The target was bovine cytochrome c oxidase subunit 6B1.

Target sequence: AEDIQAKIKNYQTAPFDSRFPNQNQTRNCWQNYLDFHRCEKAMTAKGGDVSVCEWYRRVYKSLCPISWVSTWDDRRAEGTFPGKI

Starting nanobody, numbered sequentially rather than by an antibody scheme: QVQLVESGGGLVQAGGSLRLSCAASGFTGSITDDAWFRRAPGKEREFVAAIDSKEGRTYYADSVKGRFTISRDHAKNTVSLQMNSLRPEDTAVYYCAALIKLYLPGGTTTPQLYWGQGTRVTVSA

The two are predicted to dock like this:
């Protein structure tokens, strides 16, 4: 399994395509995956409308490799996910 | 290169209105989603509103529902936030964000996330 913390560190220092200089898309992927699940948890806990979390879902679905999402979903289900949700 | 530029911020009294705009430029491509976030002094950035371009669906944080309206002008690549019934707790720097697909010689990219630099809104009692 991929060491997500090491990958985030390494990607933050890696060269990037100059055609996309404004953003660190790996960090954006990770942060929006976290924010979606944090938002969904918070809305579910208070009986609120989870549809307000849709922005985060659309962002991480767009930015994150499918394999990362699958791995992270599995780890959340297993209780081994490294991020705090 | 992609630029998002917010405008329309300023000082307003409680109960007043402001309209923020965010213009996107510097690319050939399409915007699939827009959002507004805000950061109040000493707080983390929080979601305000979002709109998708395909179906025009809108989403609002509970704290702004009924008072704020997000809209998009597809021809100008501009997203706006109409803020009515402003309160002192709406004081923040407001940022726009967009998911943008770029049309490049080698093909169209998957959508990537871009942020503006922010515009300040101050609501006085």
């Amino acid at each position: 399994a991929e060491d997500i913390q090491a990958k985030i560190k390494n990607y933050q220092t890696a060269p990037f395509d100059s055609r996309f200089p404004n953003q660190n898309q790996t960090r954006n992927c990770w942060q929006n995956y976290l924010d979606f699940h944090r938002c969904e948890k918070a809305m579910t806990a208070k009986g609120g409308d989870v549809s307000v979390c849709e922005w985060y879902r659309r962002v991480y679905k767009s930015l994150c490799p499918i394999s990362w999402v699958s791995t992270w979903d599995d780890r959340r289900a297993e209780g081994t996910f490294p991020g705090k949700i | 290169q992609v630029q998002l530029v917010e405008s329309g911020g300023g000082l307003v009294q409680a109960g007043g209105s402001l309209r923020l705009s965010c213009a996107a430029s510097g690319f050939t491509g399409s915007i699939t989603d827009d959002a507004w976030f805000r950061r109040a002094p000493g707080k983390e950035r929080e979601f305000v509103a979002a709109i998708d371009s395909k179906e025009g669906r809108t989403y609002y944080a509970d704290s702004v529902k009924g008072r704020f309206t997000i809209s998009r002008d597809h021809a100008k690549n501009t997203v706006s936030l109409q803020m009515n019934s402003l309160r002192p707790e709406d004081t923040a720097v407001y940022y726009c964000a967009a998911l943008i697909k770029l049309y490049l010689p080698g093909g169209t990219t998957t959508p990537q996330l871009y942020w503006g630099q922010g515009t300040r809104v101050t609501v006085s009692a």

All structures and binding effects described here were predicted by computation, and none was measured.

## Trial 1: L99M

L99M, in the binder's CDR3, left predicted binding essentially unchanged. Leucine had rested against target Arg58 and Val59, whereas methionine kept Val59 and traded Arg58 for Trp55 and Leu63. One hydrophobic side chain apparently served as well as the other, and the starting design remained the parent.

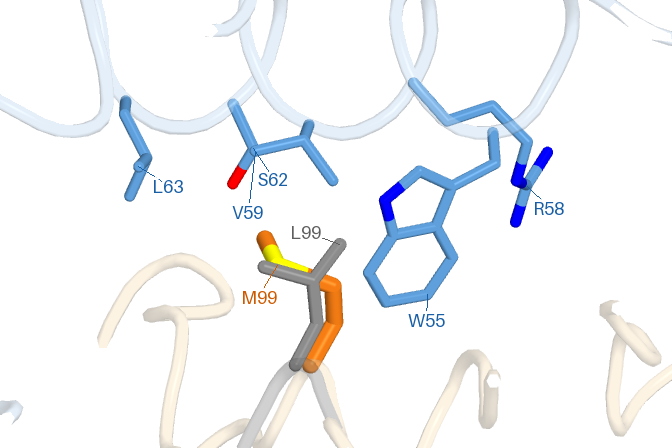
L99M beside target Trp55, Arg58, Val59, Ser62 and Leu63, with the old side chain gray, the new one orange and target residues blue. Only one of the repeated predictions is pictured each time, with dashes for its possible hydrogen bonds; the text counts only contacts that most of the models share.

## Trial 2: P111H

With P111H, also in CDR3, the design ranked higher and became the parent. Proline's backbone had hydrogen-bonded to target Ser62. Histidine packed against that serine instead, and binder Leu99 gained contact with target Ser62 and Leu63. Removing the rigid proline may have let the loop settle more closely against the helix.

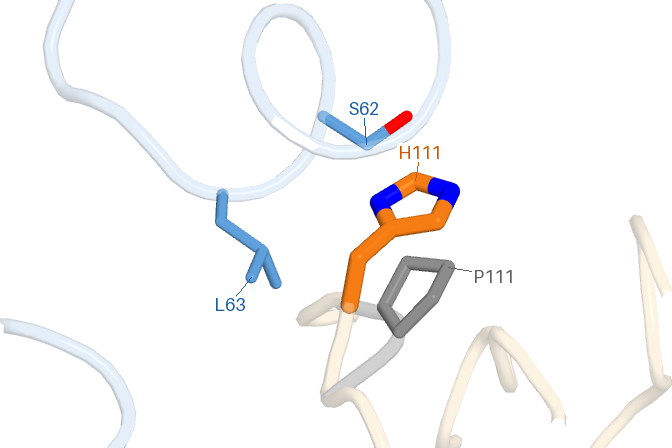
P111H with target Ser62 and Leu63.

## Trial 3: D33M and D52N

Together, D33M in CDR1 and D52N in CDR2 improved predicted binding, and both were carried forward. Binder Met33 gave up aspartate's salt bridge to target Arg58 but lay against Glu54 as well as Trp55 and Arg58. Position 52 only grazed that arginine, before and after. Binder Thr32 now reached it too, and binder Leu99 gained target Trp55 and Arg58. Broader nonpolar packing plausibly outweighed the lost ion pair, although the effects of the two substitutions were not separated.

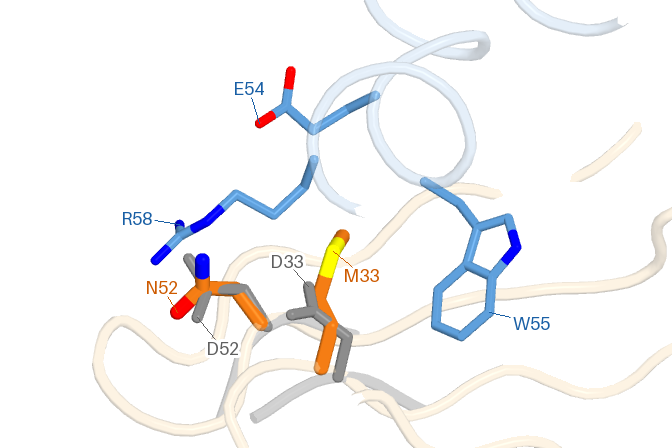
D33M and D52N with target Glu54, Trp55 and Arg58.

## Trial 4: Y59K

The CDR2 substitution Y59K sharply reduced predicted binding and was discarded. Tyrosine had lain across target Ser51 and Glu54, while lysine held only Ser51, adding a hydrogen bond. Packing also loosened elsewhere, as binder Thr32, Met33 and Leu99 lost target Arg58, Glu54 and Trp55, respectively. A flexible, positively charged side chain here may have unsettled the neighboring patch.

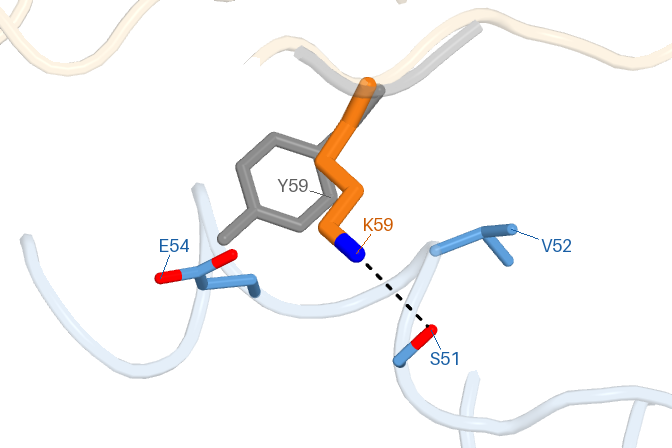
Y59K with target Ser51, Val52 and Glu54.

## Trial 5: M33S and D34L

The CDR1 pair M33S and D34L ranked lower than the parent and was not kept. Serine retained target Trp55 but lost Glu54 and Arg58, and position 34 remained at the fringe of Trp55. Binder Thr32 also came away from target Arg58, and binder Leu99 from target Trp55. Serine was probably too small to replace methionine, though the leucine could have contributed.

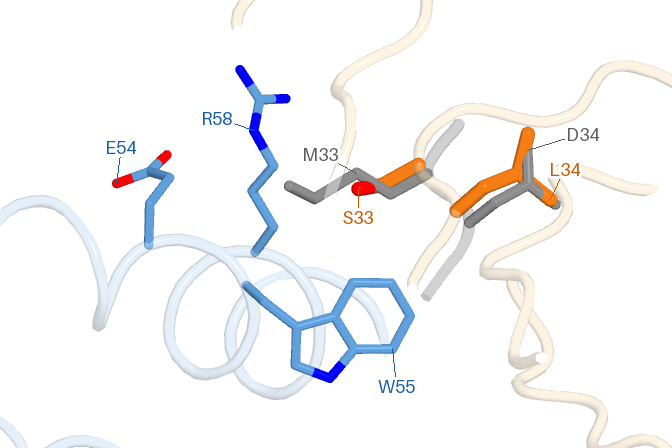
M33S and D34L with target Glu54, Trp55 and Arg58.

## Trial 6: M33V

On its own, M33V was expected to hurt binding severely, so methionine stayed. The variant could not be placed reliably on the target, leaving no new contacts to interpret. A short, branched valine may have been unable to span target Glu54, Trp55 and Arg58 as methionine had, which would mean that hydrophobicity alone was insufficient.

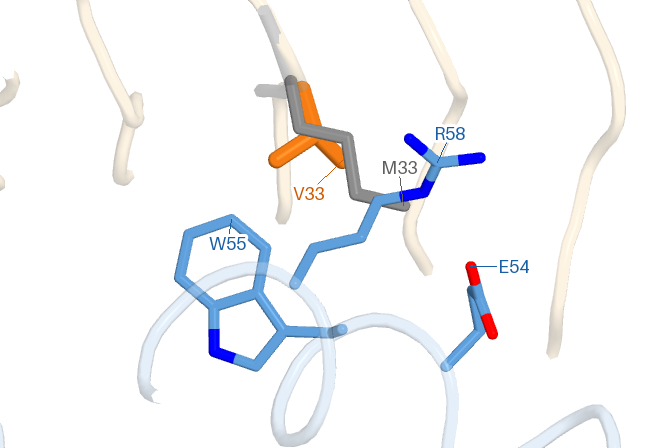
M33V with target Glu54, Trp55 and Arg58.

## Trial 7: Y59V and A98V

Combining Y59V with A98V in CDR3 made little difference to the ranking, and the parent stood. Binder Val59 lost tyrosine's packing and merely brushed target Ser51 and Val52, while position 98 stayed marginal to target Trp55. A new salt bridge between binder Arg57 and target Glu54 may have compensated. This suggested that losing the aromatic ring did not fully explain the earlier lysine result.

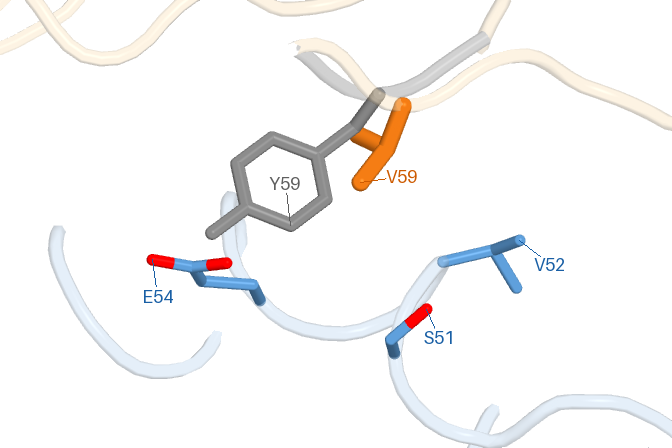
Y59V with target Ser51, Val52 and Glu54.

## Trial 8: H111N

Predicted binding was about the same after H111N, and histidine was retained. Asparagine still packed against target Ser62 and added a hydrogen bond to its backbone, without evident benefit. That fitted the idea that the earlier gain came from replacing proline more than from histidine's ring.

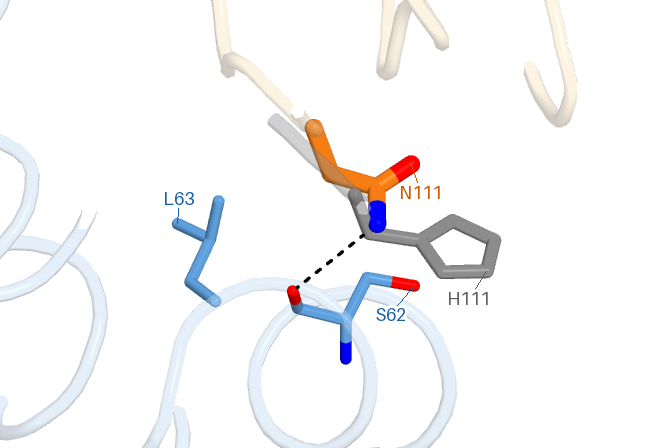
H111N with target Ser62 and Leu63.

## Trial 9: N52Q

N52Q ranked level with the parent and was not adopted. Asparagine had skimmed target Arg58, and the longer glutamine made only glancing contact with Glu54 and Arg58. Binder Ala50 lost target Trp55, while binder Gln1 and Thr110 picked up contacts elsewhere. Either amide seemed acceptable at this peripheral position.

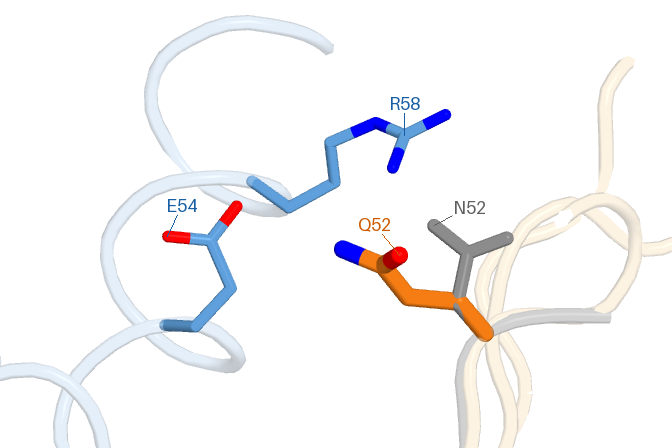
N52Q with target Glu54 and Arg58, the old binder superimposed on the new pose.

## Trial 10: M33D and D34E

Introducing M33D and D34E reduced predicted binding, and neither was kept. Binder Asp33 recovered its salt bridge to target Arg58 but lost Glu54, and position 34 still hardly reached target Trp55. Binder Thr32 lost the arginine, and binder Leu99 lost both the arginine and the tryptophan. The ion pair appeared a poor exchange for that packing, although an effect of D34E could not be excluded.

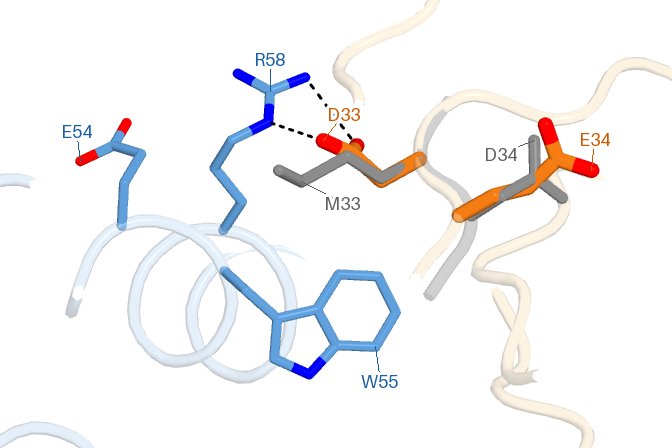
M33D and D34E with target Glu54, Trp55 and Arg58.

## Trial 11: Q112G

Q112G, in CDR3, was expected to help slightly and became part of the parent. Glutamine had packed against target Gln25, whereas glycine made only faint contact with Gln25 and Leu63. The contacts did not explain this small gain, though extra backbone freedom was a possible cause.

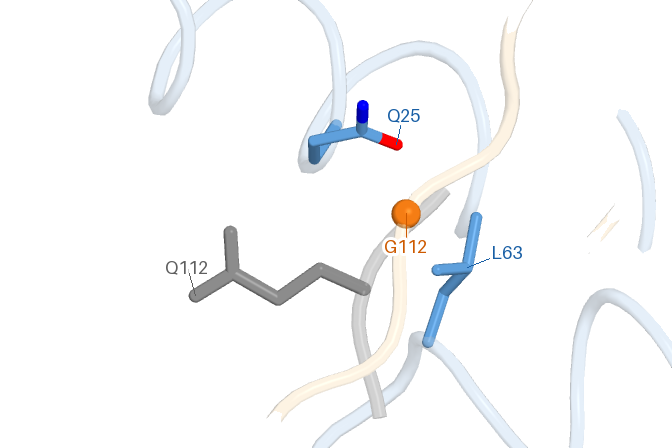
Q112G with target Gln25 and Leu63.

## Trial 12: L99K

The L99K variant ranked far lower and was dropped. Leucine had covered target Trp55, Arg58, Val59, Ser62 and Leu63. Lysine hydrogen-bonded to Ser62 but lost the hydrophobic Trp55 and Leu63, and binder Thr32 parted from target Arg58. Placing a positive charge on a largely nonpolar patch beside an arginine was probably costly, even with a new salt bridge from binder Glu55 to that arginine.

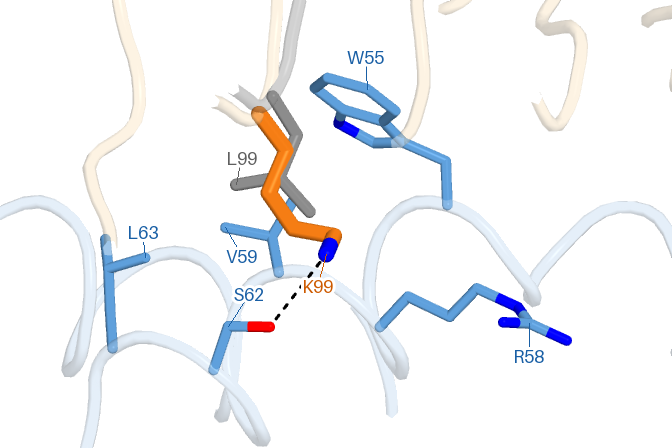
L99K with target Trp55, Arg58, Val59, Ser62 and Leu63.

## Trial 13: Y59H

Y59H had no appreciable effect on predicted binding, so tyrosine remained. Histidine preserved the packing against target Ser51 and Glu54 and added a hydrogen bond to the Ser51 backbone. A smaller, mostly neutral ring seemed an adequate stand-in.

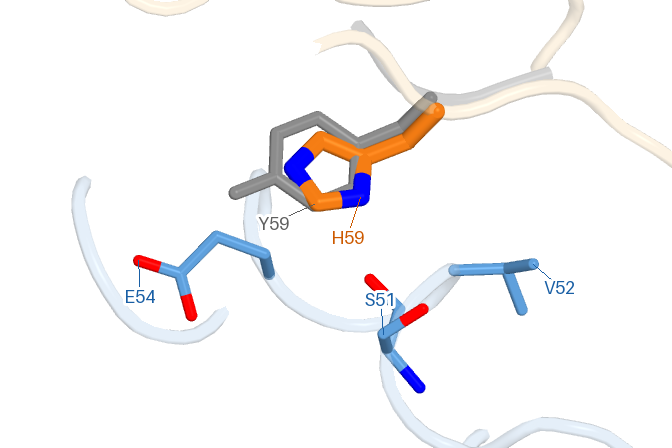
Y59H with target Ser51, Val52 and Glu54.

## Trial 14: M33D and H111D

Paired, M33D and H111D were expected to hurt binding, and the parent was retained. Binder Asp111 replaced histidine's packing against target Ser62 with a hydrogen bond. Binder Asp33 again formed a salt bridge to target Arg58 and lost Glu54, while binder Thr32 and Leu99 shed the same contacts as in trial 10. The recurrence pointed toward position 33, without clearing H111D.

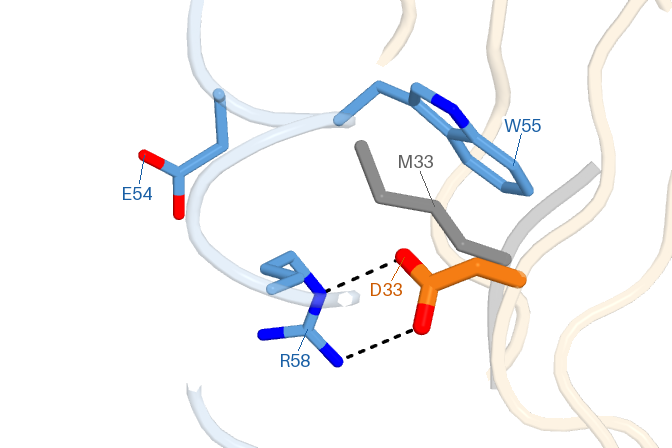
M33D with target Glu54, Trp55 and Arg58.

## Trial 15: G112Y

G112Y left the ranking effectively unchanged and was not taken forward. Unlike glycine, tyrosine packed against target Asn22 and Gln25, but the salt bridge between binder Asp62 and target Lys46 disappeared. Gains and losses may have cancelled at a position that accommodated very different sizes.

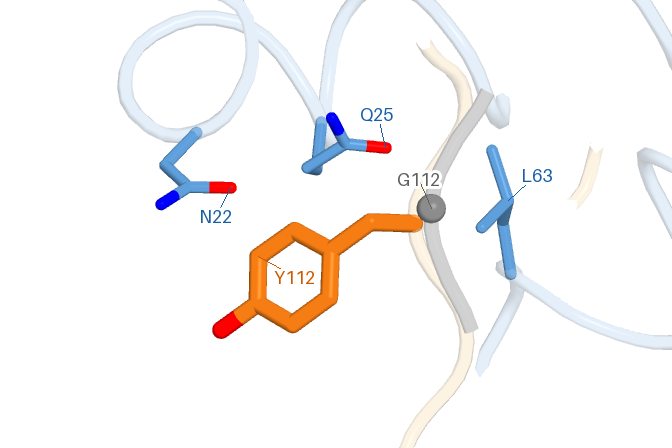
G112Y with target Asn22, Gln25 and Leu63.

## The final design

The best design carried D33M, D52N, P111H and Q112G. It ranked far higher than the start, and its interface was predicted with confidence.

Final sequence: QVQLVESGGGLVQAGGSLRLSCAASGFTGSITMDAWFRRAPGKEREFVAAINSKEGRTYYADSVKGRFTISRDHAKNTVSLQMNSLRPEDTAVYYCAALIKLYLPGGTTTHGLYWGQGTRVTVSA

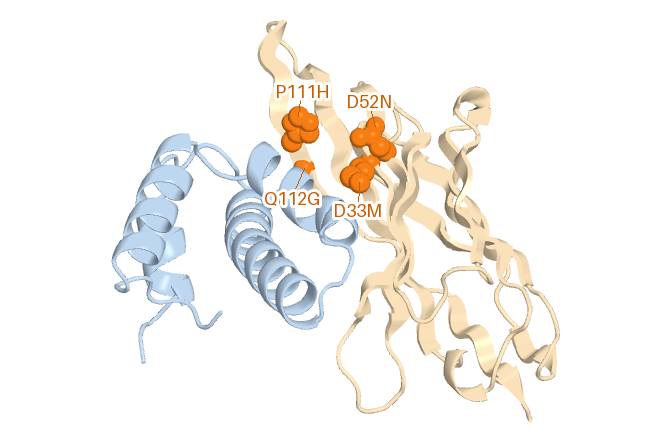
The whole final complex, with the target pale blue, the binder pale orange and side chains that differ from the start as orange spheres.

## What this target wants

The predictions favored nonpolar coverage of the target helix running through Trp55, Arg58, Val59 and Leu63. Binder position 33 did best with a long, flexible methionine, and position 99 suited leucine or, in the starting design, methionine. Binder Ala35, Phe37, Ala50, Ala97 and Leu113 completed the packing around target Trp55. The binder's Leu113 backbone also hydrogen-bonded to target Gln25, and its Asp62 paired with target Lys46, though none of these supporting residues was varied.

The binder's periphery was more forgiving. The models favored histidine or asparagine over proline at 111, accepted tyrosine or histidine at 59 (and valine alongside A98V), and allowed either amide at 52 and glycine or tyrosine at 112. They argued most strongly against lysine at 59 or 99 and valine at 33, and less directly against serine or aspartate at 33, which were introduced only with other substitutions. Added hydrogen bonds and salt bridges did not rescue predicted binding in variants that lost packing around target Trp55 and Arg58.